# Binding an acidic and oily surface on an HflX domain

How does a small protein hold a surface that is part acid and part grease? Carboxylates are costly to pull out of water unless they meet a positive charge or a hydrogen bond donor, while hydrophobic side chains need a partner of matching shape. Our target, a GTPase HflX N-terminal domain-containing protein from an Actinomycetes bacterium, presents both side by side.

Target sequence: MGAIIKSVSHRQPDPAPGAQPERGFVVAVLAPGVDAKEELGELGELSAAARVEVVGELVQHRPRPDPRTYVGKGKLEELKEVYGTSGAEVLVADDELDPVQQRALENALQARVVDRTQLILDIFAQHAVSAEGKLQVELAPA

The binder is a 64-residue miniprotein with two helices joined by a loop.

Starting sequence: DDDDDDDDEDDARRLRRYRRRRRRYFKKFKKLAAEPPGGPYSEKELDFLKDYYEFVQDYLRSRR

Folding the sequences together gives this model.
Amino acid sequence: MGAIIKSVSHRQPDPAPGAQPERGFVVAVLAPGVDAKEELGELGELSAAARVEVVGELVQHRPRPDPRTYVGKGKLEELKEVYGTSGAEVLVADDELDPVQQRALENALQARVVDRTQLILDIFAQHAVSAEGKLQVELAPA
Amino acid sequence: DDDDDDDDEDDARRLRRYRRRRRRYFKKFKKLAAEPPGGPYSEKELDFLKDYYEFVQDYLRSRR
């Protein structure tokens, strides 16, 4: 009954930490005239470091994000459509979201939403776990 | 005193200044994040996180 342990190959179906990147959809609100390629490049680097594969993106140019929905109501409808067909599992916002904005996006997409600060925190949390140099990175909850 | 449409322009100017400073933090972050995975968490990384968190919180409080 206990002789099955002999096949202990290190090839378990248990994936290594971060073996499967999460699929993410990027959304950003940029000031008029700002080069979207540079800004999305930054968010793409953050996403990759947080083990998020970018499968789609949407940009709106306006002076400020909409205070209730982040991208504005009309753009929110477009976001719902393109997110829904992208296969994404999480929405990634290029700005820190107020609770009202985050709730509006979560409700509209029926999906988890993270912002730029959460990505940075996730990256350092991954470093702490793998490095045994874990300190209280949760000193500053969001 | 503070009941004009100028508040919208002030908010946009504050956001632009915030994003400009945030880009400086992103450059620092890239340098720190380029270290090999599985390396020890350095005090420079912890200091960055503390400074970055305070920077973000200061902006969010001003945005209130």

Every structure and outcome here is a computed prediction, untested by experiment. At each step, a script makes several changes to the running best, which is initially the starting design.

## The acidic cluster and the hydrophobic patch

Step 1 combines A12->S, R22->K, G38->E and F48->L. Binder R22 forms salt bridges with target E39, D95 and E96. F48 rests on target F124, A12 grazes target P63, and G38 has no regular partner.

Built from the running best, this variant is predicted to be a far weaker binder, and it cannot be placed reliably on the target. Lysine may fail to span the acids that arginine's broad tip reaches, though losing the ring at 48 could also matter.

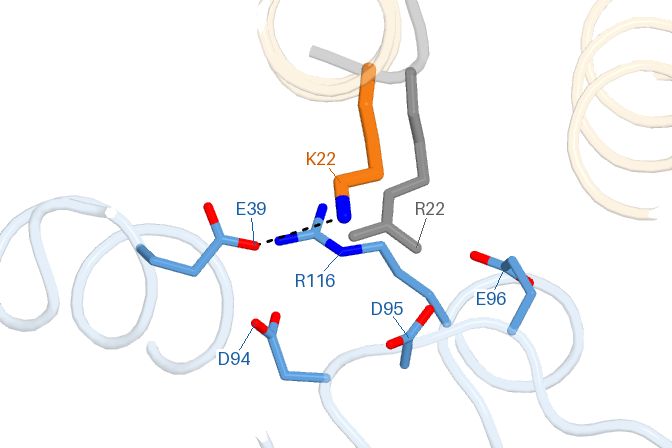
Binder R22->K among target E39, D95 and E96, with the old side chain gray, the new one orange and target residues blue. Dashes in these pictures mark polar contacts in a single prediction; the text goes by what most predictions agree on, which may be fewer bonds.

Step 2 makes Y41->F, E45->D, E54->Q and R63->I. Binder Y41 hydrogen bonds to the backbone of target F124, a residue that binder E45 also touches. R63 engages target E96 and D98, while E54 is free.

Taken as a set, the changes appear neutral for predicted binding, and none is kept. The binder shifts, putting F41 against target F124, A128 and V137. New nonpolar contacts may offset the lost polar ones.

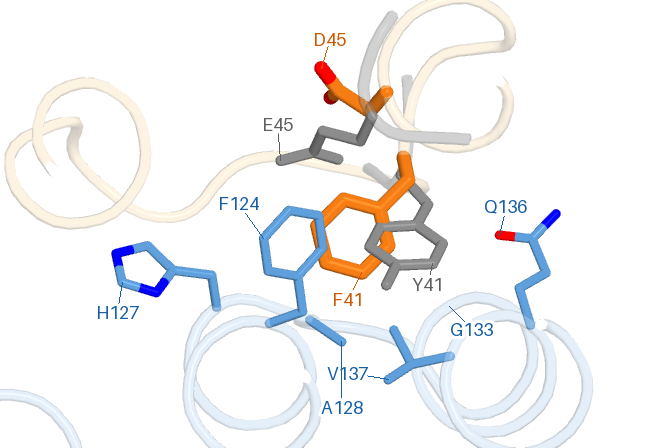
Binder Y41->F and E45->D near target F124, A128 and V137, with the old binder laid onto the new pose.

Step 3 tries L15->I, F26->W, F29->L and E35->Q. Binder F29 nestles among target L46, I120, I123 and F124, the hydrophobic patch. F26 lies along target E42, E45 and L46, L15 meets target R64 and P65, and E35 brushes target H127.

When these enter the running best, predicted binding declines sharply, leaving no dependable structure of the complex. Enlarging one ring while removing its neighbor plausibly spoils the fit.

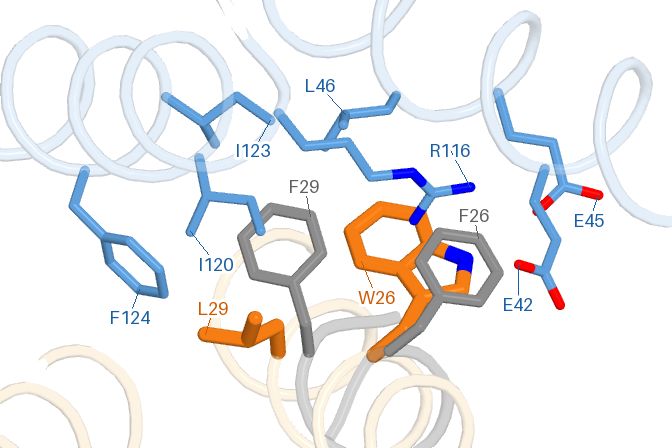
Binder F26->W and F29->L beside target L46, I120, I123 and F124.

Step 4 brings G39->N, P40->Q, F48->K and Y52->L. Binder Y52 hydrogen bonds to target T117 and leans on target I120. F48 covers target F124, while G39 and P40 skim target A131.

The resulting variant is modelled as a much weaker binder, with no trustworthy placement. A likely cause is the loss of aromatic cover over the patch, with a charge put in at 48.

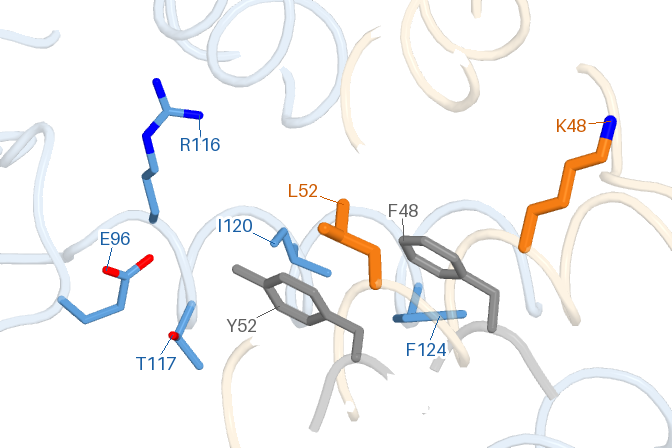
Binder Y52->L and F48->K facing target T117, I120 and F124.

Step 5 applies Y41->F, E45->Y, F48->H and L49->I. The old binder residues all touch target F124.

Together, the changes appear to strongly disfavor predicted binding. Binder I49 still reaches F124, but F41, Y45 and H48 do not, and F29 loses target L46 and I123. The enclosure around F124 seems to come apart. Y41->F was tolerated in step 2, so suspicion falls more on the others.

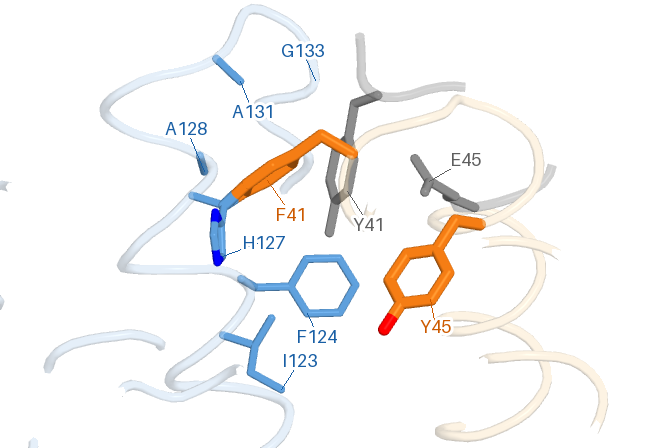
Binder Y41->F and E45->Y around target F124, H127 and A128, with the old binder overlaid on the new pose.

## The first helix and the connecting loop

Step 6 introduces D11->A, R24->K, E35->R and P36->N. Binder D11 only grazes target R64, as E35 does target H127. R24 and P36 make no lasting contact.

With these in the running best, predicted binding declines. Binder A11 now sits against target R64, and the other new residues find no partner. The contacts do not explain the drop.

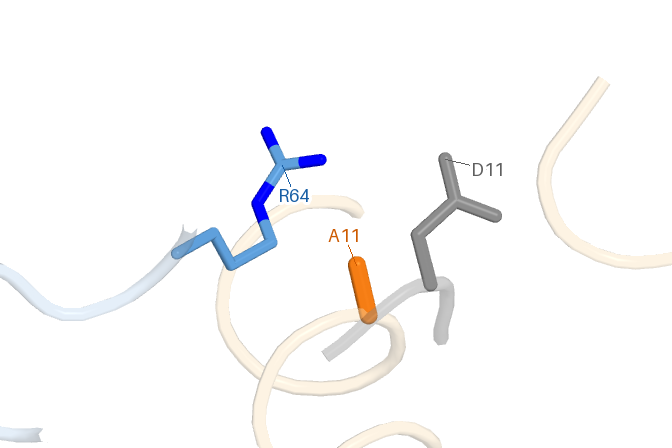
Binder D11->A next to target R64.

Step 7 groups R22->K, F29->Y, E45->N and L49->M. Binder R22 sits in the acidic cluster and F29 in the hydrophobic patch, while binder E45 and L49 flank target F124.

This variant is expected to bind far more weakly, and its position is unresolved. That echoes step 1, which shares R22->K, but burying a hydroxyl at 29 could be costly too.

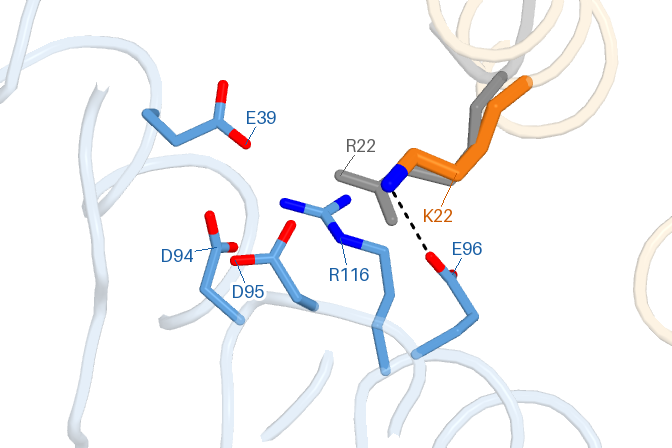
Binder R22->K with target E39, D94, D95, E96 and R116.

Step 8 makes D8->E, R19->K, Y41->F and Y53->L. Binder D8 pairs with target R64, and R19 with target D95 and the V29 backbone. Y41 bonds to the target's F124 backbone, and Y53 touches target A140.

As a group, these appear to favor predicted binding, and all are carried into a new running best. Binder K19 keeps arginine's partners, while E8 loses the salt bridge. F41 reaches target V137, and L53 settles on target L121. Better hydrophobic packing may explain the gain, though no single change is isolated.

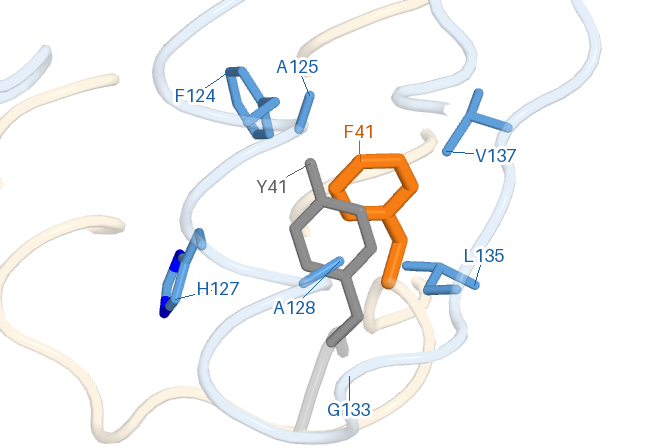
Binder Y41->F beside target F124, A128 and V137.

Step 9 tests Y18->F, K19->M, R23->E and R61->H. Binder Y18 hydrogen bonds to target E96, K19 pairs with target D95, and R23 bridges target E38, E39 and E42. R61 is unengaged.

Once they are introduced, predicted binding falls steeply. Those polar links vanish, and binder E23 faces the like charges of target E38 and E42. The acids probably repel a position they once attracted.

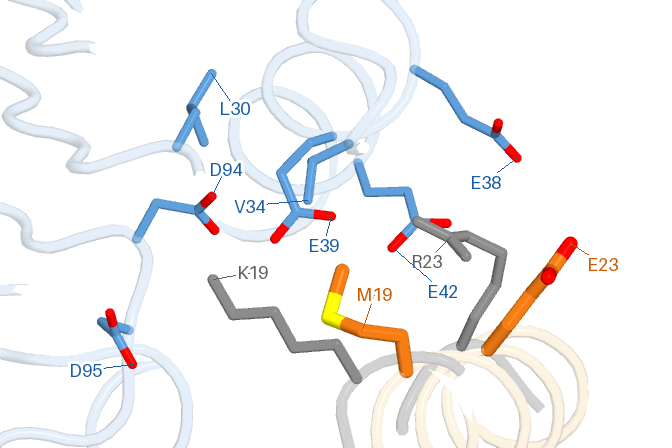
Binder K19->M and R23->E near target V34, E38, E42 and D95.

Step 10 combines A12->Y, E35->N, P36->R and F41->L. Binder A12 touches target P63, and F41 covers target F124, A128 and V137. E35 skims target H127, and P36 has no partner.

The variant is predicted to be neither stronger nor weaker, so the running best stays. Binder L41 retains only target A128, but R36 bonds to the backbone of target H127, and Y12 to that of target P32. Gains and losses may cancel.

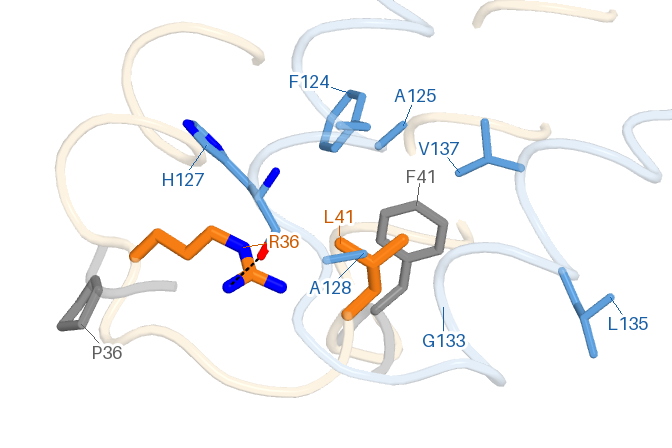
Binder F41->L and P36->R near target F124, H127 and A128.

Step 11 tries K19->L, R23->Q, F26->W and G38->K. Binder K19 and R23 hold target acids, F26 lines target E42, E45 and L46, and G38 brushes target H127.

Taken together, these appear to weigh heavily against modelled binding. The binder shifts, and although W26 keeps the old ring's neighbors, the salt bridges from 19 and 23 disappear. Losing these positive charges may be damaging even without step 9's charge reversal.

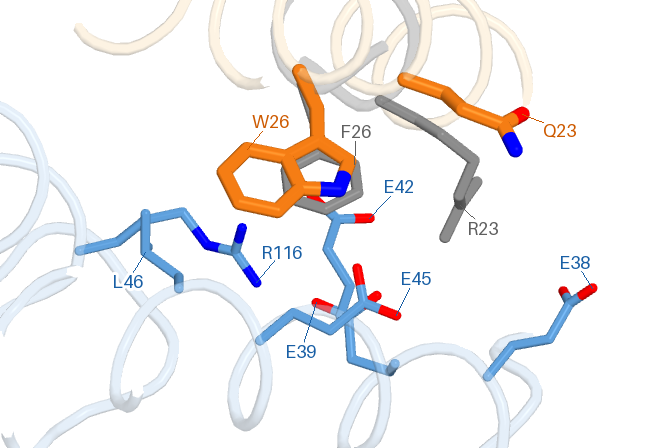
Binder F26->W and R23->Q opposite target E38, E39, E42, E45 and L46.

## Both helices and the rim of the patch

Step 12 brings A12->I, F26->Y, A33->L and R64->Q. Binder A12 meets target P63, and F26 lies between target glutamates and L46. Binder A33 and R64 have no regular contacts.

When these join the running best, predicted binding improves, and all are kept. Binder Y26 hydrogen bonds to target E45 while its ring stays on target L46. I12 spans target P63 and R64, L33 reaches target I123, and Q64 grazes target D98. Tyrosine seems suited to this acid and oil boundary, but the larger aliphatic side chains may contribute as much.

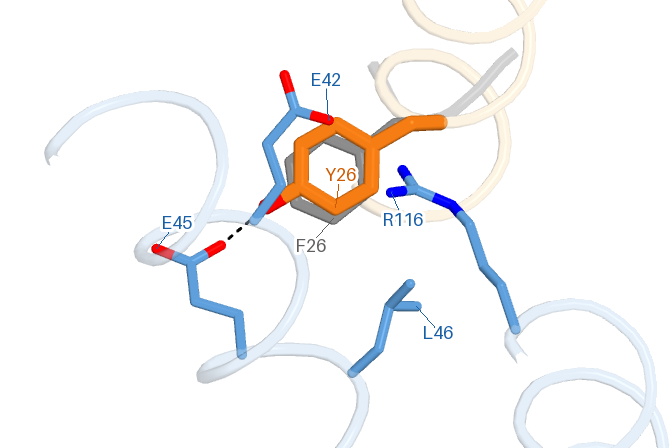
Binder F26->Y against target E42, E45 and L46.

Step 13 applies I12->G, F29->Q, L33->F and L49->W. Binder I12 rests on target P63 and R64, while F29, L33 and L49 share the hydrophobic patch.

Built on that design, the variant is a far weaker binder in the prediction. Binder F33 and W49 touch the patch, but Q29 and G12 hardly reach the target. Extra bulk nearby apparently cannot replace the central ring.

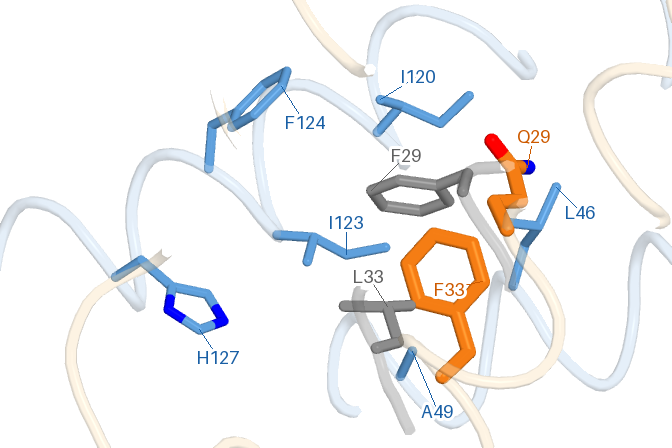
Binder L33->F and F29->Q over target L46, I120, I123 and F124.

Step 14 makes I12->F, Y26->W, G38->I and L53->M. Binder I12 contacts target P63 and R64, Y26 bonds to target E45, L53 touches target L121, and G38 skims target V129.

This set appears to disfavor predicted binding. Binder W26 stays in place without the hydrogen bond, M53 moves to target T117, and F12 trades target R64 for A31. Any of these exchanges could be responsible.

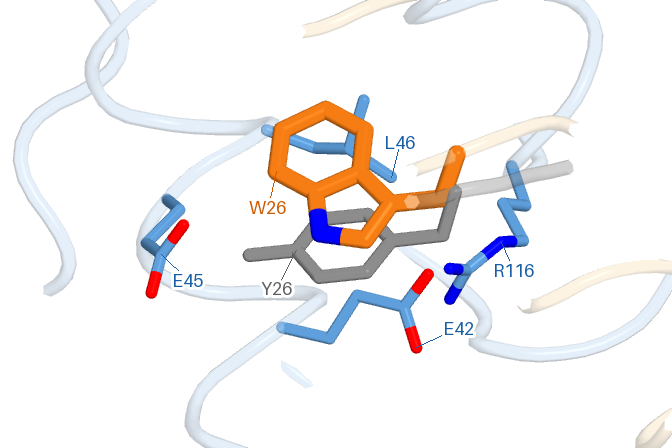
Binder Y26->W alongside target E42, E45 and L46.

Step 15 introduces E45->D, E54->Q, Q57->D and R63->I. Binder E45 now hydrogen bonds to target H127, and R63 holds target D98 and the E96 backbone. E54 and Q57 are free.

With these added, computed binding declines, and the bonds from 45 and 63 are gone. All but Q57->D were tolerated in step 2, so the cost may depend on the surrounding sequence or on the added negative charge.

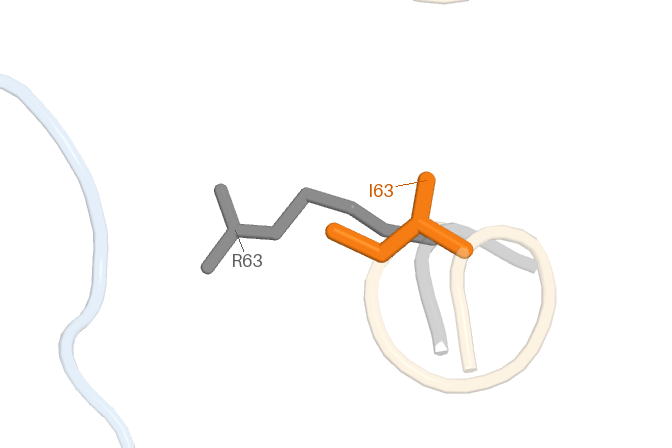
Binder R63->I, with the old binder laid onto the new pose and no target residue close enough to draw.

Step 16 groups D11->Y, F29->I, L33->N and L46->W. Binder D11 pairs with target R64, F29 fills the patch, and L33 touches target I123. Binder L46 is outside the interface.

This variant is expected to be a much weaker binder. It docks differently, with Y11 at target R103 and E106, W46 near target L135, and I29 on target L121 and F124. Thinner packing at 29 and 33 may release the original arrangement.

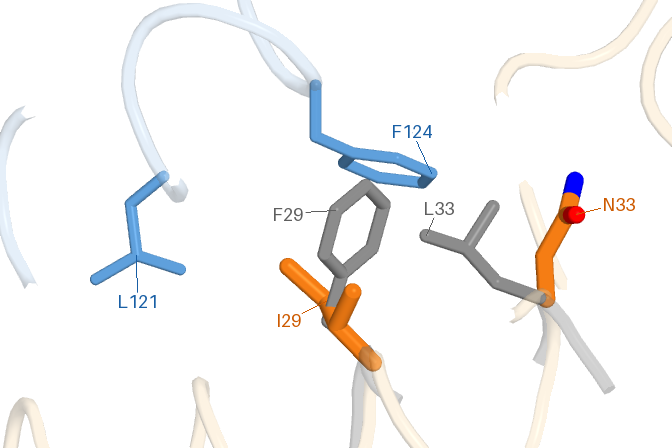
Binder F29->I and L33->N near target L121 and F124, with the old binder superposed on the new pose.

Step 17 tests F29->W, Y52->M, E54->K and V56->L. Binder F29 occupies the patch, Y52 bonds to target T117, V56 touches target E96, and E54 has no partner.

Collectively, these appear to strongly disfavor predicted binding. Binder W29 keeps the same neighbors, but M52 lacks the hydrogen bond, L56 moves onto target I120 and L121, and the binder shifts, losing contacts at target P63 and R64. The larger ring may push the helices out of register.

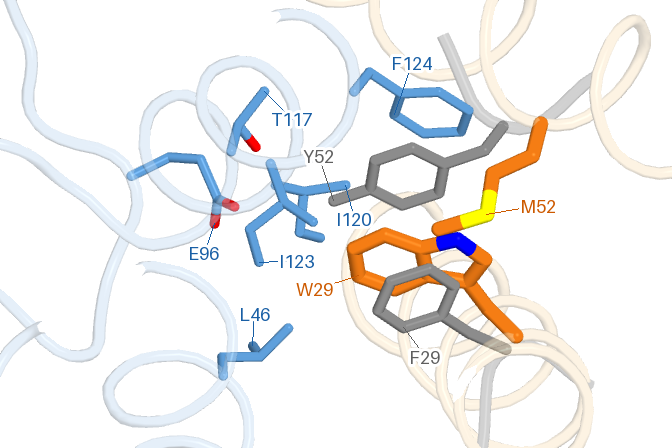
Binder F29->W and Y52->M among target L46, T117, I120 and F124.

## What this target wants

The overall best is the design from step 12, which also carries the changes from step 8. It is predicted to bind far better than the start, with a confidently modelled interface.

Final sequence: DDDDDDDEEDDIRRLRRYKRRRRRYYKKFKKLLAEPPGGPFSEKELDFLKDYLEFVQDYLRSRQ

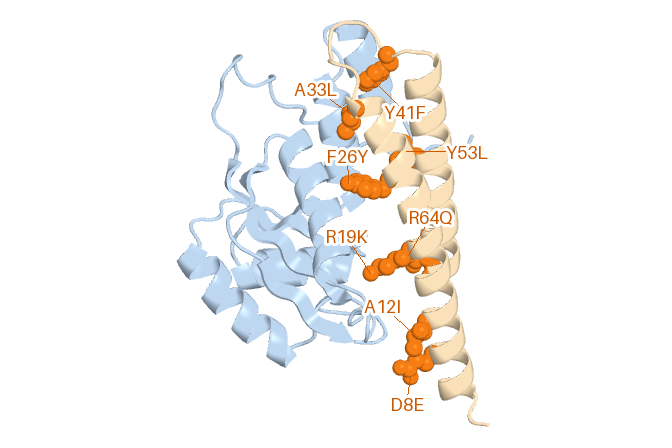
The final complex, with the target pale blue, the binder pale orange and side chains that differ from the start as orange spheres.

Because the changes come in groups, each positional preference is an inference. Opposite the target's acids, the predictions favor positive binder side chains: arginine at 22 and 23, and lysine or arginine at 19. Binder tyrosines at 18, 26 and 52 combine packing with hydrogen bonds to target E96, E45 and T117, respectively.

Over the hydrophobic patch, they favor binder F29, with F41, F48 and L49 enclosing target F124. Aliphatic binder residues I12, L33 and L53 extend the contact at the edges.

The predictions argue against removing positive charge at binder positions 19 and 23, lysine at 22, tryptophan at 26, and replacing F29, F48 or Y52. Every variant carrying one of those changes is predicted to bind more weakly than the design it comes from.